Student: The target is D-malate degradation protein R: MTQWPEVDADVSFSDDYSDLVRDGIDVAIRVGGSDDSRLVRRVLAPHRLITCAAPDYLARHGAPAKPEALGDHETLVFSHQGLPAPWRYRVNGQLHEQPVRGRMRFNNVEALRDAAIAGAGLCQVGAFLVGKQIAAGTLVPVLERYCRPGPPICAVYPSRRHLSPR

The starting nanobody is: QVQLVESGGGLVQAGGSLRLSCAASGFSVSSGSMWWYRQAPGKEREWVAAIMNDGNRTWYADSVKGRFTISRDNAKNTVYLQMNSLKPEDTAVYYCNVKRLVGEDDYASYWGQGTQVTVSA

In silico complex, binder last:
Amino acid sequence: MTQWPEVDADVSFSDDYSDLVRDGIDVAIRVGGSDDSRLVRRVLAPHRLITCAAPDYLARHGAPAKPEALGDHETLVFSHQGLPAPWRYRVNGQLHEQPVRGRMRFNNVEALRDAAIAGAGLCQVGAFLVGKQIAAGTLVPVLERYCRPGPPICAVYPSRRHLSPR
Amino acid sequence: QVQLVESGGGLVQAGGSLRLSCAASGFSVSSGSMWWYRQAPGKEREWVAAIMNDGNRTWYADSVKGRFTISRDNAKNTVYLQMNSLKPEDTAVYYCNVKRLVGEDDYASYWGQGTQVTVSA
Repeated sequence: MTQWPEVDADVSFSDDYSDLVRDGIDVAIRVGGSDDSRLVRRVLAPHRLITCAAPDYLARHGAPAKPEALGDHETLVFSHQGLPAPWRYRVNGQLHEQPVRGRMRFNNVEALRDAAIAGAGLCQVGAFLVGKQIAAGTLVPVLERYCRPGPPICAVYPSRRHLSPR
Repeated sequence: QVQLVESGGGLVQAGGSLRLSCAASGFSVSSGSMWWYRQAPGKEREWVAAIMNDGNRTWYADSVKGRFTISRDNAKNTVYLQMNSLKPEDTAVYYCNVKRLVGEDDYASYWGQGTQVTVSA
């Protein structure tokens, strides 16, 4: 990882979930909702997004002062089955979606966090993934004044009406 | 209840030294990472120095590296910032901060009220 900041690469791990109906999965735990009308969504917990990086990265590159400064940084981008989503902030009380373009892309949020811990760049992930690292000081939150609530943590499962004509 | 109280600020001439103290109560300074930040008038609050919860690893912003030293005394439940070779650009309100685990997997950030440091030319 120490040589990867200069390399444009896709990093992925086998972590894909299959279609719940096709694979017989009873319940999945996901961040966010579901746009599939055949699935039932139940909110379990609120979720907030934290922008952070390792102290070593910040010592070398400084911290971004505002979301627009992310273009000057290595942003570690999560991408699942599509284009990377913009990073989300609250600016002047309003949602601000900051486009990010990183040379490293991940389909696994734990791998993305581990790359951030290693000093490869900034990440924006759920607080539950990095709370221990922040408390220990191995990751440093940045842009905290711009933090907003993220999508909720949900249980998602197939409807009985879609699984059975009962 | 978590409390942080900074002290040791004041007026000093350029080239001088000050030692800031951050007395903690309601938690052990070894249970989380401890931080110093500063905010100059009209500017954003910025990170200055950190000591990790293991007490051995420290980090400094480039603007203060070599001049400032963060340390802690677990017996007194206190964190210090030794500031040497002070410059007028070091003039700011200095804040102590702790980042602590809450629940199993989240963190919270707690701040002191700040102490003023003024460095005259």

Tutor: All structures and binding effects here, however plausible, are computed rather than measured.

Student: What does the binder edit S33K do to the strength of the complex?

Tutor: It is predicted to weaken it greatly. The binder's Ser33, in CDR1, hydrogen-bonds to the backbone of target Ile134 and Ala135. With lysine, no reliable binding arrangement emerges, perhaps because a long side chain cannot fit so close to that helix. The starting design stays.

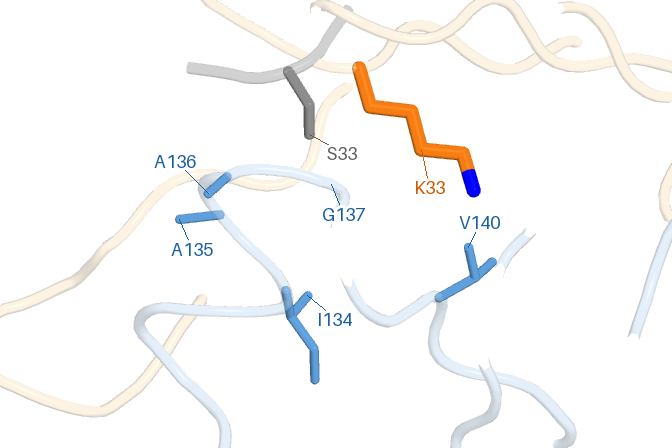
S33K is shown by target Ile134 and Ala135, with the old side chain gray, the new one orange and target residues blue. Only one of the repeated predictions is pictured each time, with dashes for its possible hydrogen bonds; the text goes by what most predictions agree on, which may be fewer bonds.

Student: Do G32A, N53K and S109K together impair binding?

Tutor: Yes, predicted binding is badly impaired, and the mutant is dropped. Asn53 in CDR2 rests against target Ala136 and shares a backbone hydrogen bond with it, while binder Gly32 and Ser109 only graze the target. The mutant cannot be placed with confidence. Lys53 may disturb the Ala136 contact, but the edits are not separated.

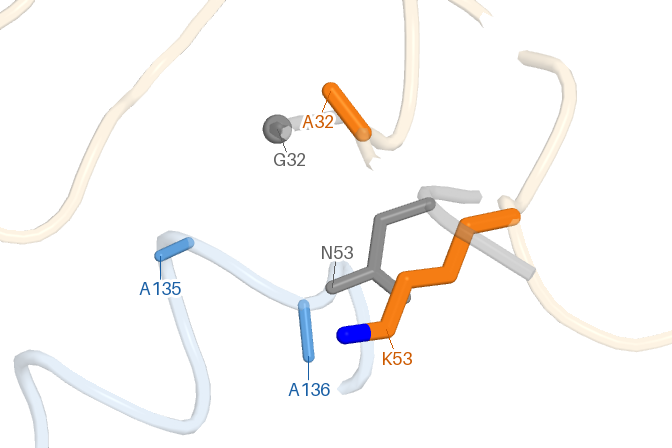
N53K and G32A are shown by target Ala135 and Ala136.

Student: Does the L101F, D105M, D106F mutant bind more tightly than the starting design?

Tutor: No, its modelled binding is far weaker. In the original CDR3, Leu101 lies against target Lys132, Asp105 meets target Phe128, and Asp106 forms a salt bridge with target Arg48. Losing that bridge may contribute, but there is no dependable structure to confirm it.

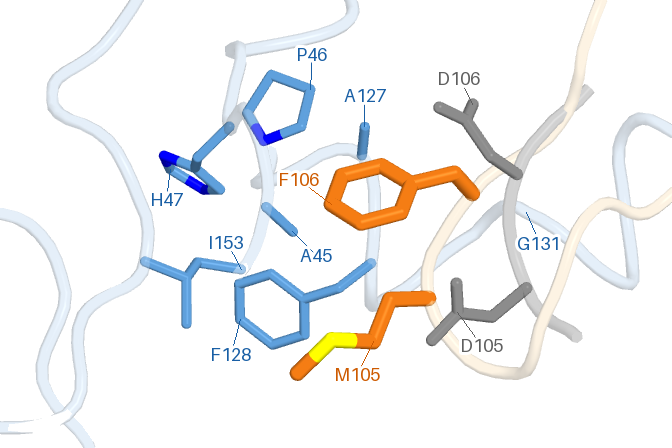
D106F and D105M are shown by target Pro46, Ala127 and Phe128.

Student: True or false: the G32P, S33K, R100P mutant would outperform the starting design.

Tutor: False, it is expected to fall far short, with no settled position on the target. Binder Gly32 and Arg100 only brush target Ala135. Prolines could distort their loops, but S33K is already very damaging alone.

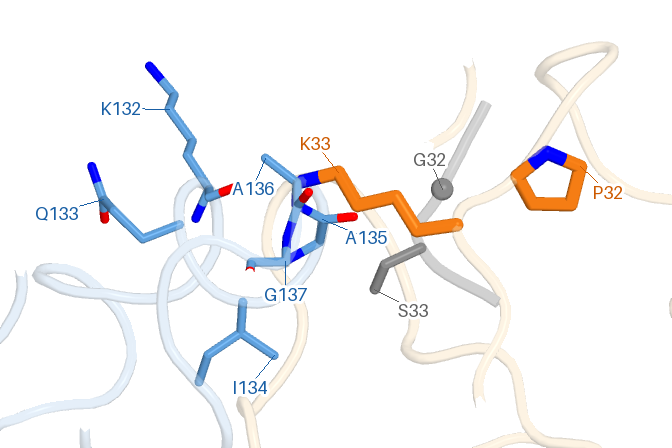
S33K and G32P are overlaid on the earlier complex by target Ile134, Ala135 and Ala136.

Student: Identify the impact of L101R, E104P and D105E on binding strength.

Tutor: Computed strength drops sharply. In CDR3, Leu101 touches target Lys132, Glu104 skims it, and Asp105 meets target Phe128. Arginine beside that lysine may be repelled, and proline may bend the loop, but the mutant has no trustworthy structure.

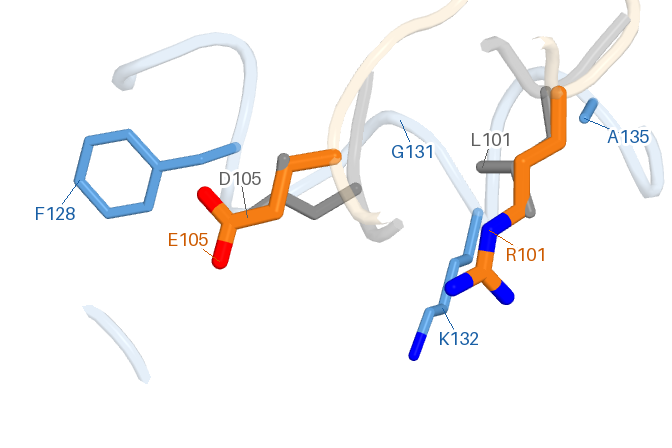
D105E and L101R are overlaid on the earlier complex by target Phe128 and Lys132.

Student: What do R57Q, W59N and Y107E do to the complex?

Tutor: They are predicted to weaken it severely, so the starting design still stands. In CDR2, Arg57 hardly meets the target, but Trp59 covers target Pro55 and Asp56. Tyr107 in CDR3 nestles among target Ile50, Gly131, Ile134 and Pro141 and hydrogen-bonds to Glu144. Trading both aromatic side chains for polar groups probably strips away packing, though the mutant's placement is too uncertain to tell.

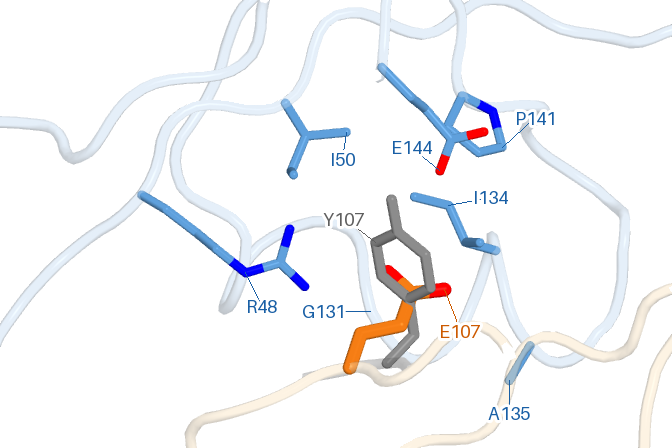
Y107E is overlaid on the earlier complex by target Ile50, Ile134, Pro141 and Glu144.

Student: Do S28T, M52G and N53S impair binding?

Tutor: No, they improve predicted binding, and this becomes the best design so far. Binder position 28 makes no lasting contact either way. In CDR2, Gly52 gives up methionine's packing against target Gly137 and Thr138, while Ser53 keeps the backbone bond to target Ala136. Binder Trp59 trades target Asp56 for Gly137. Removing methionine may make room for the ring, though no edit can be credited alone.

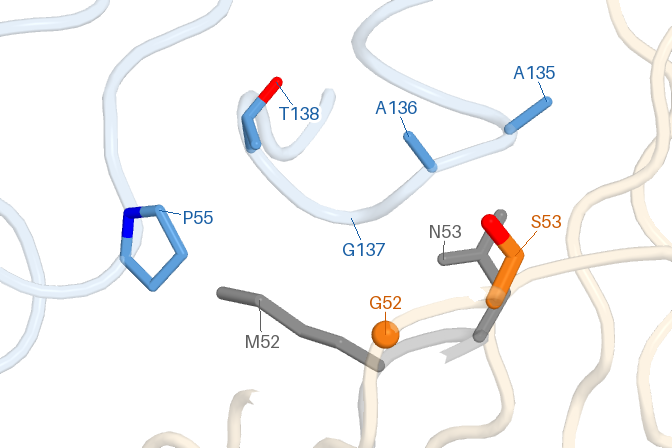
M52G and N53S are shown by target Ala136, Gly137 and Thr138.

Student: Does the S33F, W59F mutant bind more tightly than the best design so far?

Tutor: No, modelled binding is much weaker. Binder Phe33 reaches target Pro55, Gly137 and Val140 but loses serine's hydrogen bonds, and Phe59 makes no lasting contact. The binder shifts, gaining framework contacts with target Glu144 and Arg145 while its Trp47 leaves target Pro55, Leu58 and Ala59. Bulk at position 33 may again be the problem.

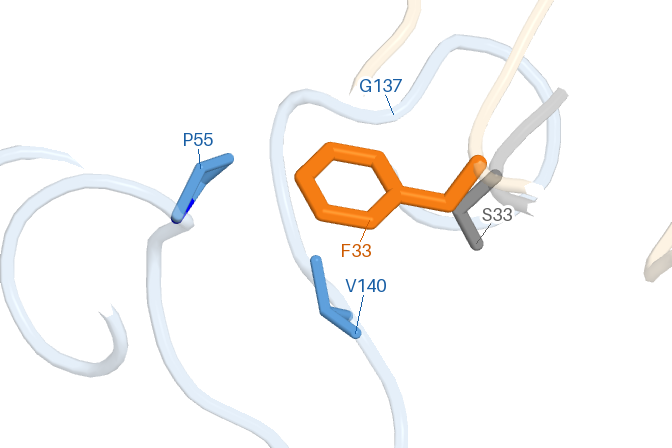
S33F is shown by target Pro55, Gly137 and Val140, with the old binder overlaid on the new arrangement.

Student: True or false: D106F alone would outperform the best design so far.

Tutor: False, it is expected to underperform. Phenylalanine settles against target Ala127 and Phe128, and binder Asp105 gains a salt bridge with target Lys132. However, target Arg48 loses both its bridge to binder Asp106 and its hydrogen bond to binder Tyr107, which apparently outweighs the gains.

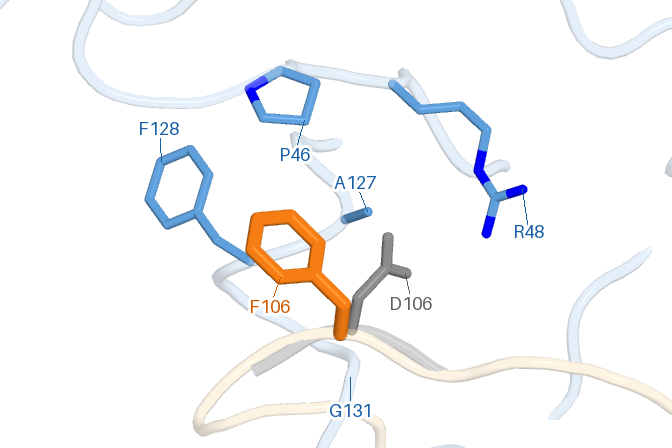
D106F is shown by target Arg48, Ala127 and Phe128.

Student: Identify the impact of K99Y on binding strength.

Tutor: Predicted strength increases, and the edit is kept. Tyr99 in CDR3 lies against target Ile134 and Pro141, as lysine does, and binder Trp35 gains contact with target Pro55. A ring probably suits this nonpolar patch better than a flexible, charged chain.

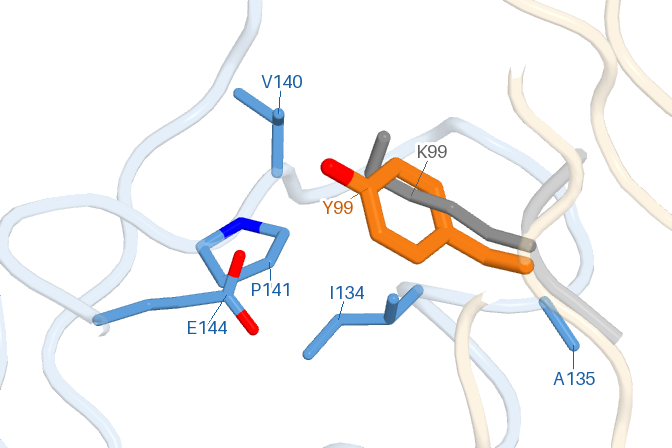
K99Y is shown by target Ile134, Val140 and Pro141.

Student: What do R100M and Y107W do to the strength of the complex?

Tutor: They greatly weaken the modelled complex and are discarded. Binder position 100 just grazes target Ala135 either way. Trp107 keeps tyrosine's packing partners and backbone bond to target Arg48, but loses the hydrogen bond to target Glu144. The missing hydroxyl or larger ring may be responsible, though R100M could contribute.

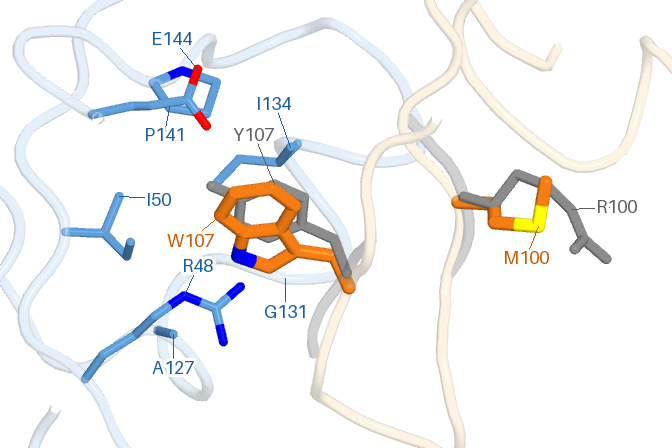
Y107W and R100M are shown by target Arg48, Ile134 and Glu144.

Student: Do S53K, D106E and Y107G impair binding?

Tutor: Yes, computed binding suffers heavily, and no reliable arrangement remains. Glu106 could in principle still pair with target Arg48, and Lys53 could keep the backbone bond to target Ala136. Gly107, however, cannot replace the ring against target Ile50, Ile134 and Pro141, making it a plausible but unproven cause.

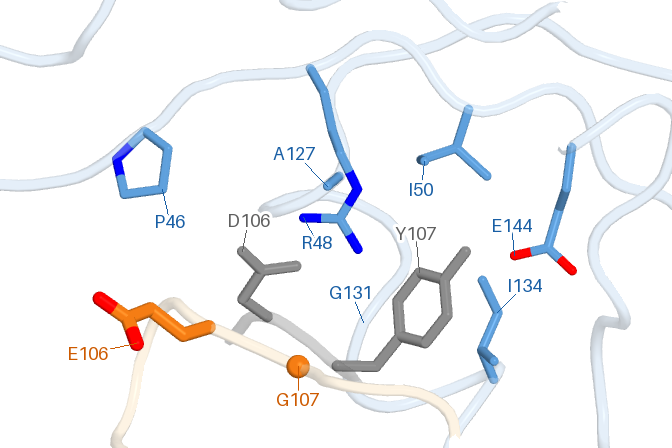
Y107G and D106E are overlaid on the earlier complex by target Arg48, Ile50 and Glu144.

Student: Does the S53D, Y99R, L101A mutant bind more tightly than the best design so far?

Tutor: No, predicted binding is weaker. Binder Asp53 keeps the backbone bond and adds packing with target Ala136. Arg99 retains tyrosine's partners and gains a salt bridge with target Glu144. Ala101, though, loses leucine's packing against target Lys132 and Ala135. That loss, or the missing ring at 99, may cost more than the new contacts repay.

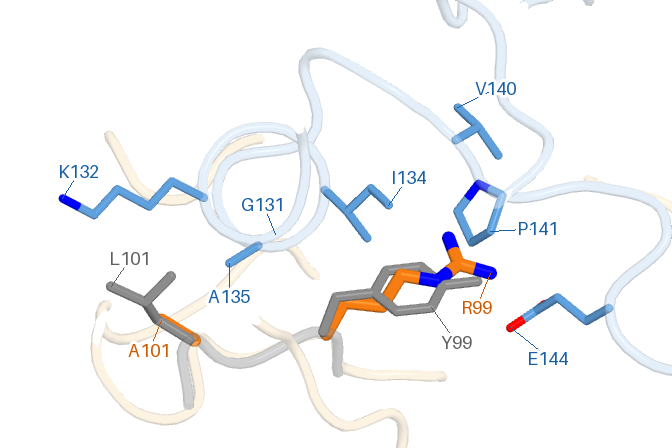
Y99R and L101A are shown by target Lys132, Ile134, Pro141 and Glu144.

Student: True or false: G52D would outperform the best design so far.

Tutor: False, it is expected to bind less well, so glycine stays. Both residues only skim target Ala136, and the contacts do not explain the difference.

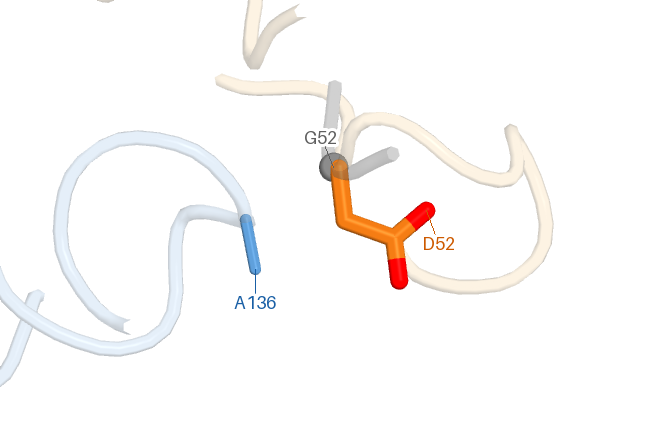
G52D is shown by target Ala136.

Student: Identify the impact of S53N and D105W on binding strength.

Tutor: Computed strength increases, and both edits are carried forward. Binder Asn53 restores packing against target Ala136. Where Asp105 meets only target Phe128, Trp105 also reaches Ala45 and Ile153 and forms a backbone hydrogen bond with Gly131. Binder Trp59 and Leu101 gain contacts, while Ser33 loses a bond to target Ala135 and Tyr107 leaves target Gly131. Covering more nonpolar surface probably helps, although neither edit is isolated.

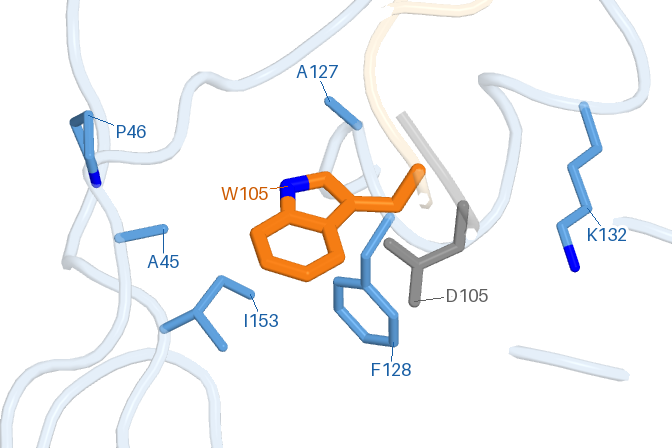
D105W is shown by target Ala45, Phe128 and Ile153.

Student: What do Y99T and Y107F do to the complex?

Tutor: They are predicted to weaken it drastically, leaving no dependable structure. Threonine is probably too short to replace binder Tyr99 against target Ile134, Val140 and Pro141, and Phe107 lacks the hydroxyl that bonds to target Glu144. Either loss could matter.

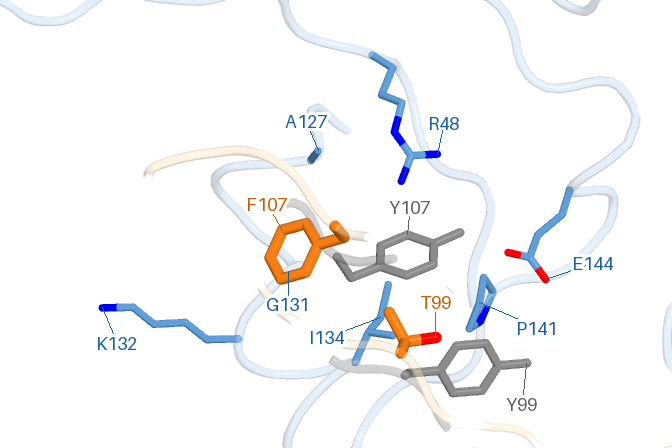
Y107F and Y99T are overlaid on the earlier complex by target Ile134, Pro141 and Glu144.

Student: Which design is best overall?

Tutor: The one carrying S28T, M52G, K99Y and D105W, with position 53 back to asparagine. It is predicted to bind far better than the start, in a confidently modelled complex.

Its sequence is: QVQLVESGGGLVQAGGSLRLSCAASGFTVSSGSMWWYRQAPGKEREWVAAIGNDGNRTWYADSVKGRFTISRDNAKNTVYLQMNSLKPEDTAVYYCNVYRLVGEWDYASYWGQGTQVTVSA

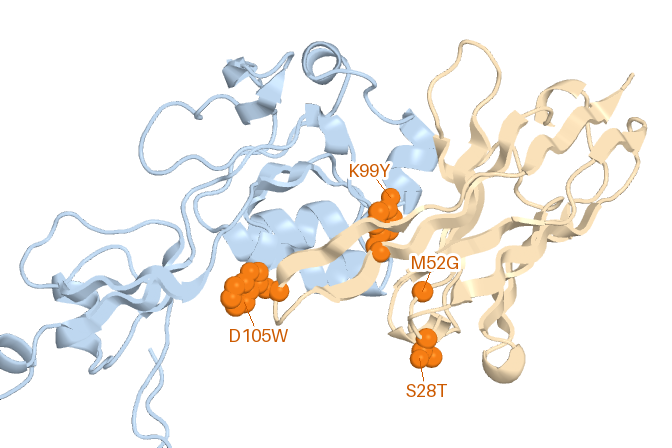
The final complex is shown with the target pale blue, the binder pale orange and side chains that differ from the start as orange spheres.

Student: What does this target want from a binder?

Tutor: The predictions favor aromatic CDR3 side chains on its nonpolar patches: Tyr99 against target Ile134, Val140 and Pro141, Trp105 against target Ala45, Phe128 and Ile153, and Tyr107 against target Ile50 and Ile134, with its hydroxyl reaching Glu144. Beside them, binder Leu101 covers target Lys132, and acidic Asp106 pairs with target Arg48.

Around target Ile134 to Gly137, they favor compact binder residues: Ser33 and Asn53 for hydrogen bonds to the backbone, and glycine at 52. Binder Trp35, Trp47 and Trp59 surround target Pro55, and framework Glu44 forms a salt bridge with target Arg145.

They disfavor bulk at binder position 33, aspartate at 52 and losing the salt bridge at 106. Every mutant replacing Tyr107 also fares far worse, though always alongside other edits. New contacts seem a poor trade when they cost these existing ones.